Antibody substitutions at a mixed polar and nonpolar site on RelE

This site on the bacterial mRNA interferase RelE combines exposed hydrophobic side chains with acidic and basic ones. An antibody Fv has to cover the nonpolar surface while leaving nearby charges either paired or in water.

Target sequence: MHGLAFLPEALAEWNALDKGVRSQFRKALEKRLKSPVVESARLRGDLRECFKIKLQSSGHRLVYTIENDQLVVIVVAIGKRDNLAVYKASTKRLS

Starting Fv: VH: EVQLVQSGAEVKKPGESLKISCKGSGYDFDDSVIGWVRQMPGKGLEWMGIIILDFDEARYSPSFQGQVTISADKSITTAYLQWSSLKASDTAMYYCARFTVLGYELAMDLWGQGTLVTVSS VL: DIVMTQTPLSSPVTLGQPASISCRSSQSLVSSDGNNLLSWLQQRPGQPPRLLIYEASNRFSGVPDRFSGSGAGTDFTLKISRVEAEDVGVYYCMQSLQFPFTFGGGTKVEIK

This is the structural model for those sequences.
């Protein structure tokens, strides 16, 4: 089971989430920590080392990467899917 | 009233263990991030680390990694800072603080009153 | 680690006169969304720190308007337009862009 960490900007986004959305992401992350490489959730291009979690009901997205040497899932960005903001933020935070 | 209340001052000898507490009240403790800050006598502030209560996950400054343990008990809305073996150099004031998102920043908007730890032989 | 350098170390000020405190970071504090992740704290004698300014220039709730923050990137300033007796204390800048979070060394404001 992998450990969990956040980039500081992602932790701020986590803390800004309403409780219902946060609870849904917490459950999804707990499941991903057991097996974090989910090929159907892998992102493309510059973010190909990252994966997404989608919450269908609210439209929120969470992007994470994996620190394989440390067995740690790192949350990179959280956002709503109104545009490509979460993916653009992820690219900037990982560059 | 929204507050963080820390345990009382401690006088200890080198080699002893210690666990100090930080109890949150008046807000949803379970959703918070609690940080610990050291202030050595006459010196500035040093960030020691945080605990993300949603996941019970601690993150440490490299200077404090392996030196202390940050933990929490959500059932009593309390965070802890713990030493297994105190040194005289651990003599300091220790603050807990809550991080809250303000704009886009995690900021320390609520501080405990401090716990003075004195370690002397 | 991002090193935060404050100047001056001490700022003796006549009551009613302005004070200006500088904070310089070893690298840019601009976040991915374009915000400066720099806060200012005040620690009065014998008291815990309290938040004054977040995101370089936003006053925290309950902070008097004589306190203002400015700057961007690597250079930041806290100003007190007219120092009052209750403003005596040590002021710290802090960055929250990356772990470990780091503080400046502090600037003592005192009445001369």

All structures and binding outcomes here were computed, with each verdict resting on a predicted interface and not on a measurement. Numbering is sequential along each chain, and antibody residues are marked heavy or light.

In the starting model, heavy CDR-H2 covered target strand residues L4 and F6 and the neighboring helical residues L11 and W14. Heavy D28 and D31 paired with target K19, and heavy D31 also with R22. The light chain met the target around P8 and E9. Each variant was compared with the parent sequence, meaning the best design up to that point.

Heavy I52F, in CDR-H2, gave a large predicted loss. The isoleucine had rested against target F6 and L11, whereas the variant could not be placed reliably. A rigid ring was probably too bulky for that space.

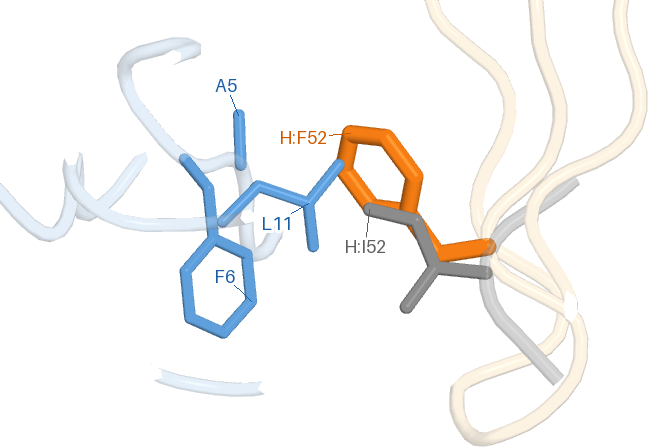
Heavy I52F is shown with the old side chain in gray, the new one in orange, and target A5, F6 and L11 in blue. Each close-up shows one of several predicted models, with close polar atoms joined by dashes; the text counts only contacts that most of the models share.

Heavy Y104F, in CDR-H3, also produced a large predicted loss. The tyrosine had only grazed target A12, yet removing its hydroxyl left no dependable model of the complex. So faint a contact does not explain the result.

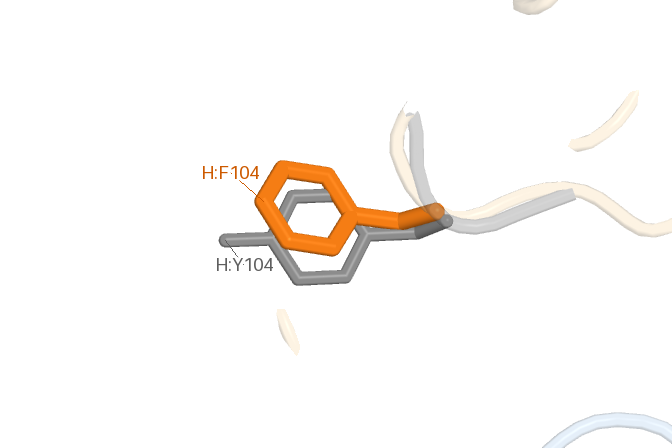
Heavy Y104F is overlaid on the parent's pose, with no target residue near enough to draw.

With heavy L106W, in CDR-H3, the predicted loss was severe. Leucine had fitted against target L11, A12 and N15, and the tryptophan variant had no trustworthy binding orientation. The indole likely needed more room than this helix face allowed.

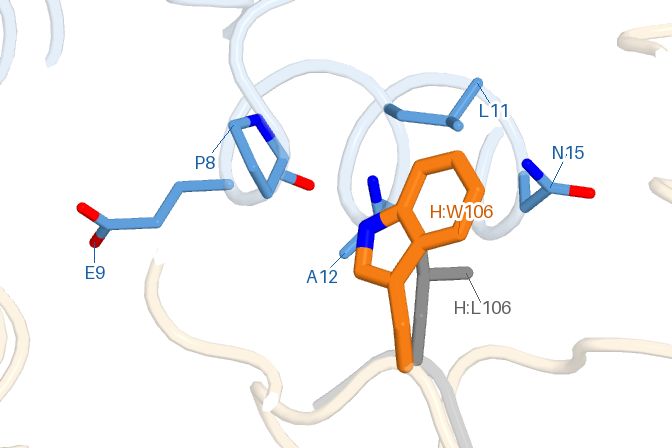
Heavy L106W is overlaid on the parent's pose beside target P8, E9, L11, A12 and N15.

Heavy I50Q, in CDR-H2, left predicted binding about the same. Both side chains just reached target L11, suggesting that this position was peripheral enough to accept an amide.

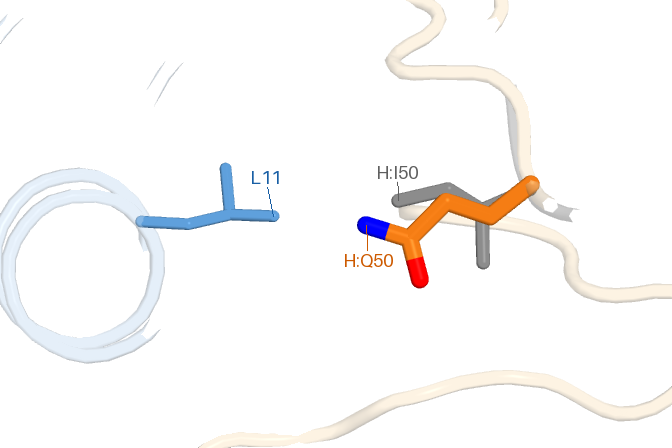
Heavy I50Q is shown with target L11.

Heavy D54E, in CDR-H2, led to a large predicted loss. Aspartate had lain against target W14, hydrogen bonded to it and formed a salt bridge with R22. Glutamate keeps the charge and adds a methylene, but the modelled complex was too uncertain to show what that extra reach did.

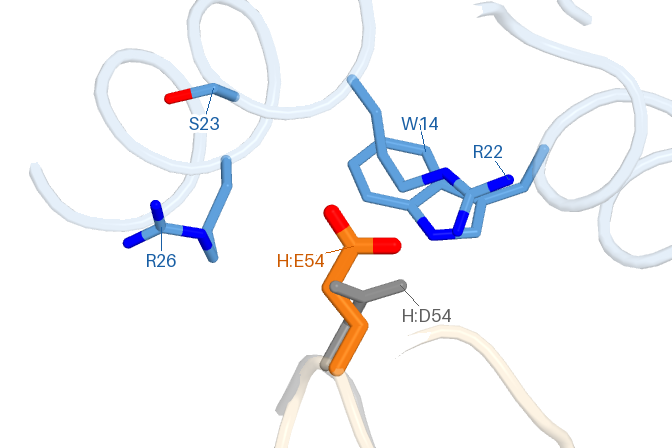
Heavy D54E is overlaid on the parent's pose near target W14, R22, S23 and R26.

For heavy S32L, in CDR-H1, the result was a large predicted loss. Serine had made no consistent target contact, and the leucine variant found no convincing placement. The larger side chain may have disturbed the loop, though the contacts offer no explanation.

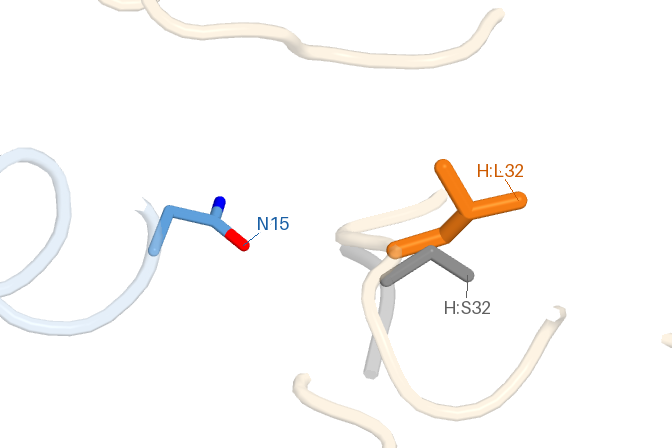
Heavy S32L is shown near target N15.

Light S31G, in CDR-L1, gave a predicted gain and entered the parent sequence. The position only brushed target E9 before and after, but light S32 now lay against target A89, and light L37 against target E9. Glycine's backbone freedom may have let its neighbors settle closer to the surface.

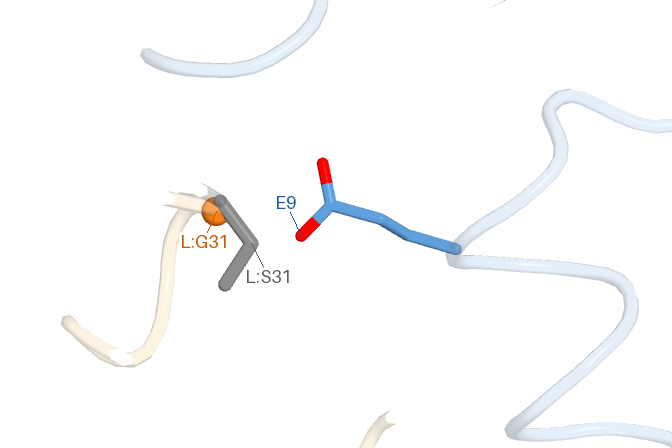
Light S31G is shown beside target E9.

Heavy D54E, made this time with light G31 present, caused essentially no predicted change and was not kept. Glutamate preserved the contacts with target W14 and R22 and added packing and a salt bridge with R26. Meanwhile heavy F55 lost contact with target R26 and L29, and heavy V101 lost a backbone hydrogen bond to target N15. These changes plausibly cancelled, although they do not explain why the same substitution fared so differently before.

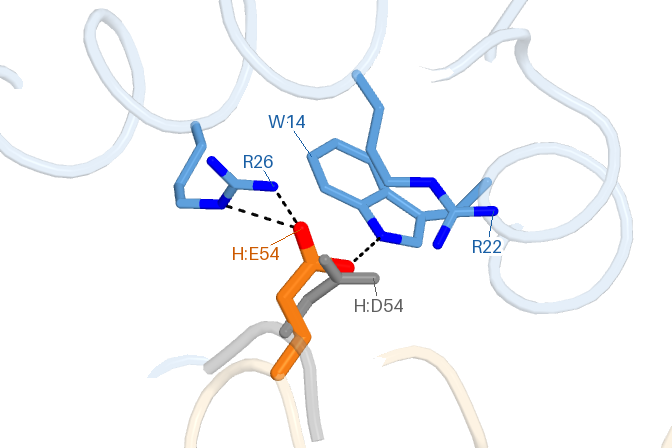
Heavy D54E is shown with target W14, R22 and R26.

Heavy I52Q brought a large predicted loss. Isoleucine's contact with target F6 and L11 gave way to an unreliable model, perhaps because an amide is costly to bury against hydrocarbon. Together with the phenylalanine result, this suggested a need for both compact shape and nonpolar character.

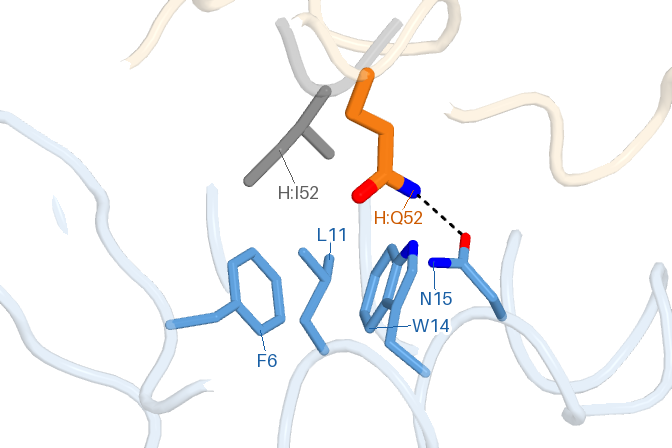
Heavy I52Q is shown among target F6, L11, W14 and N15.

A large predicted loss followed light S32Q, in CDR-L1. Glutamine retained the backbone hydrogen bond to target E9 and the packing against A89 and K92, but lost serine's side-chain hydrogen bonds to E9 and R93. It was probably too long to link that pair as the hydroxyl had. An unfavorable approach of light D33 to target E13 also disappeared, evidently without compensating.

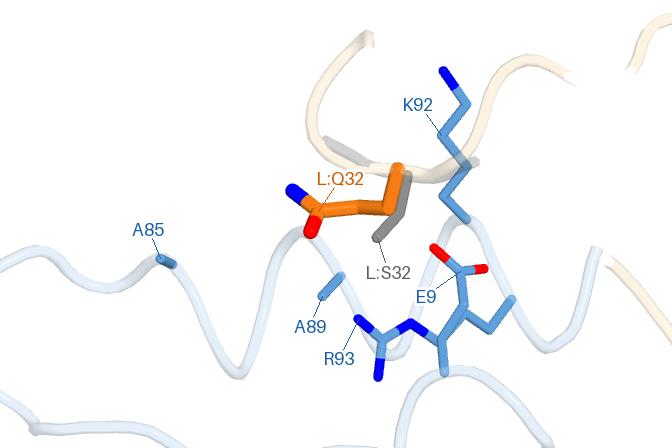
Light S32Q is shown with target E9, A85, A89, K92 and R93.

Heavy F99W, in CDR-H3, was predicted to be roughly neutral and was left out. Either ring made only glancing contact with target N15. Heavy D31 lost its backbone hydrogen bond to target R22, apparently at little cost.

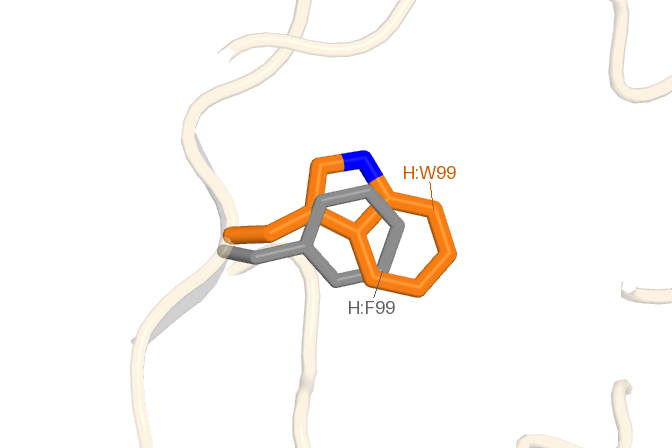
Heavy F99W is shown with no target residue close enough to draw.

Light Q98L, in CDR-L3, produced a predicted gain and joined light S31G in the parent sequence. Glutamine and leucine each merely skimmed target P8. A nonpolar neighbor may suit the proline ring better, but no new contact accounted for the gain.

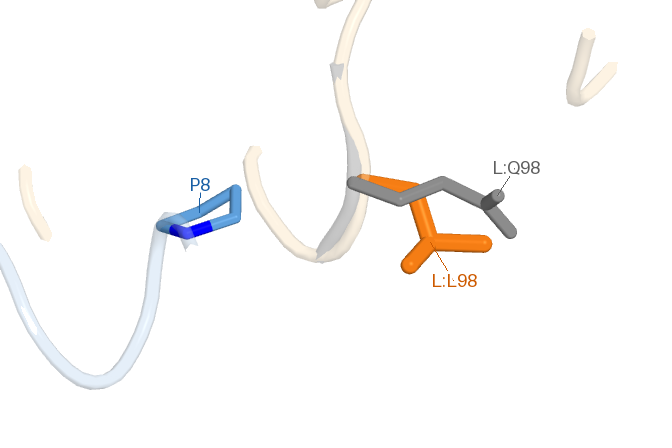
Light Q98L is shown beside target P8.

Light S96V, also in CDR-L3, made no appreciable difference to predicted binding and was not retained. Valine stayed at the fringe of target P8, as serine had, so added hydrophobicity near this proline did not seem sufficient in itself.

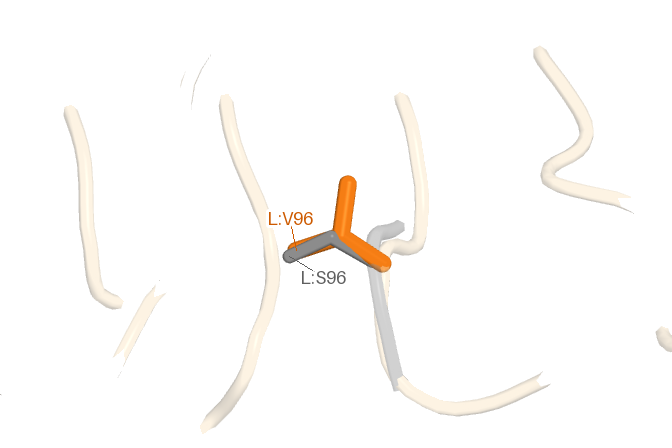
Light S96V is shown without any target residue in drawing range.

Heavy L106D resulted in a steep predicted loss. In the parent sequence, leucine covered target L11 and A12; with aspartate, the binding geometry became uncertain. A carboxylate there would probably shed water without finding a partner. Neither extra bulk nor negative charge had suited this position.

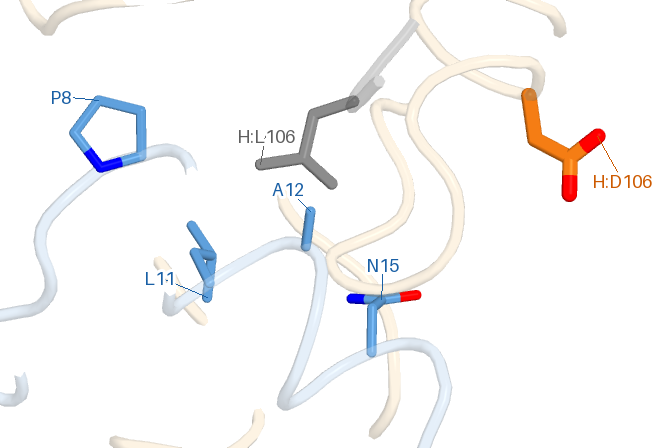
Heavy L106D is overlaid on the parent's pose beside target P8, L11, A12 and N15.

Heavy F55L, in CDR-H2, registered a predicted loss. Leucine kept the ring's contacts with target L4, F6, W14 and R26 but no longer reached L29, suggesting that it underfilled the space between strand and helices. Heavy D31 gained a backbone hydrogen bond to target N15 and packing against K19, which did not make up the difference.

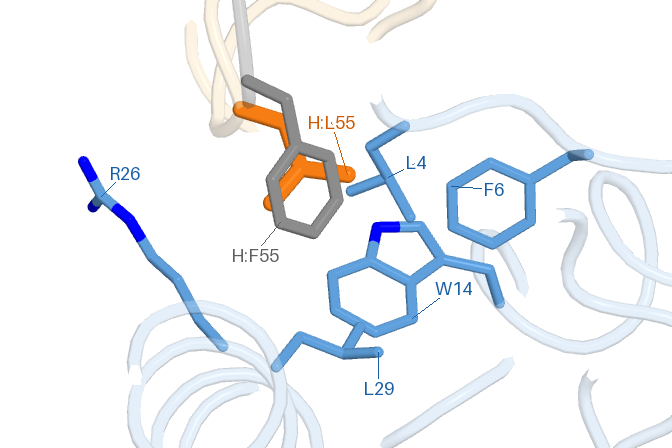
Heavy F55L is shown among target L4, F6, W14, R26 and L29.

Heavy F55Y incurred a large predicted loss. Phenylalanine had occupied the largely nonpolar pocket around target F6, W14 and L29, and no credible complex emerged with tyrosine. The added hydroxyl may have lacked either room or a hydrogen-bond partner.

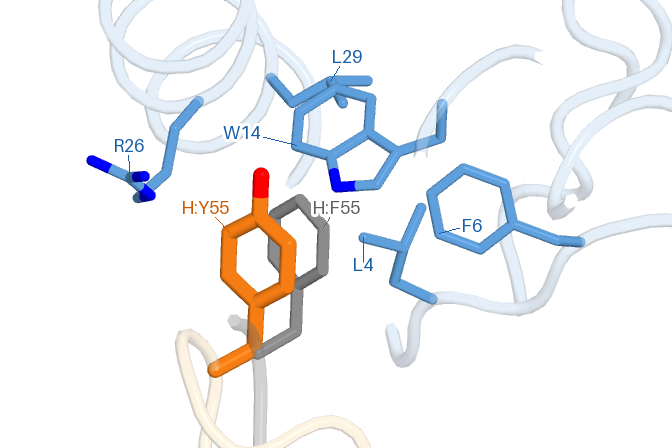
Heavy F55Y is overlaid on the parent's pose among target L4, F6, W14, R26 and L29.

With heavy Y104K came a predicted gain, and the parent sequence took up the lysine. Like tyrosine, it scarcely met target A12. Longer-range attraction to target E9 and E13 is conceivable, and a preference for a polar tip would also fit the phenylalanine result, but the contacts establish neither.

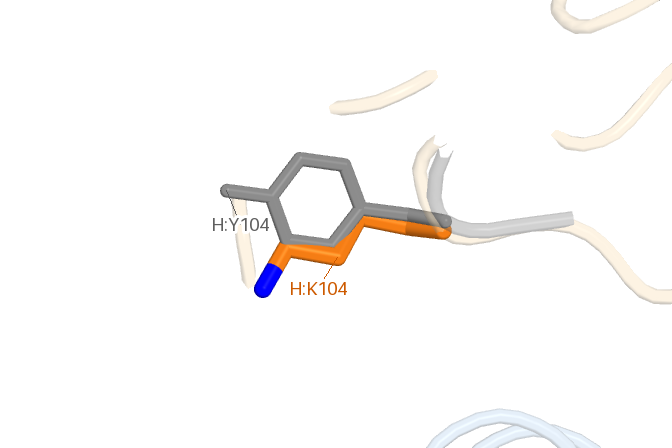
Heavy Y104K is shown with no target residue near enough to include.

Light D33N, in CDR-L1, left the prediction practically unchanged and was not adopted. Aspartate had sat near the like-charged target E13, while asparagine lightly touched E9, E13 and R93. Any repulsion it relieved may already have been weak, as is common between solvated charges.

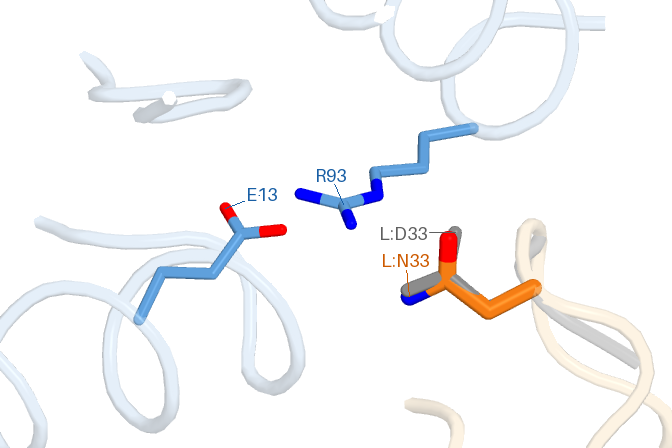
Light D33N is shown with target E13 and R93.

The best design overall combined heavy Y104K with light S31G/Q98L, for a large predicted gain over the start and a confidently modelled interface.

Final Fv: VH: EVQLVQSGAEVKKPGESLKISCKGSGYDFDDSVIGWVRQMPGKGLEWMGIIILDFDEARYSPSFQGQVTISADKSITTAYLQWSSLKASDTAMYYCARFTVLGKELAMDLWGQGTLVTVSS VL: DIVMTQTPLSSPVTLGQPASISCRSSQSLVGSDGNNLLSWLQQRPGQPPRLLIYEASNRFSGVPDRFSGSGAGTDFTLKISRVEAEDVGVYYCMQSLLFPFTFGGGTKVEIK

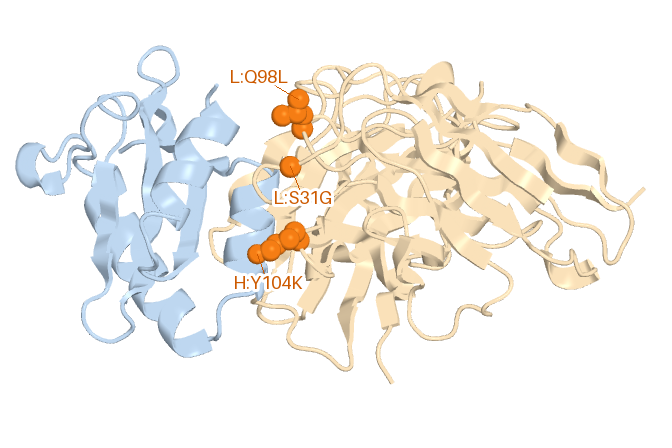
The whole final complex is shown with the target in pale blue, the binder in pale orange and the side chains that differ from the start as orange spheres.

Against this target, the predictions favor a closely fitted nonpolar center. That means phenylalanine at heavy 55 reaching target L29, a compact aliphatic residue at heavy 52 against target F6 and L11, and leucine at heavy 106 over target L11 and A12. Heavy V33 and V101 extend this surface, while light F99 and F101 cover target P8.

Around that center, the models favor acidic heavy D28, D31 and D54 facing the basic patch of target K19, R22 and R26, plus a short hydroxyl at light 32 linking target E9 and R93. At the edges, where the predicted gains arose, they prefer glycine at light 31, leucine at light 98 and lysine at heavy 104. They argue against large rings or polar groups at heavy 52 and 106, leucine or tyrosine at heavy 55, longer side chains at position 32 of either antibody chain, and phenylalanine at heavy 104.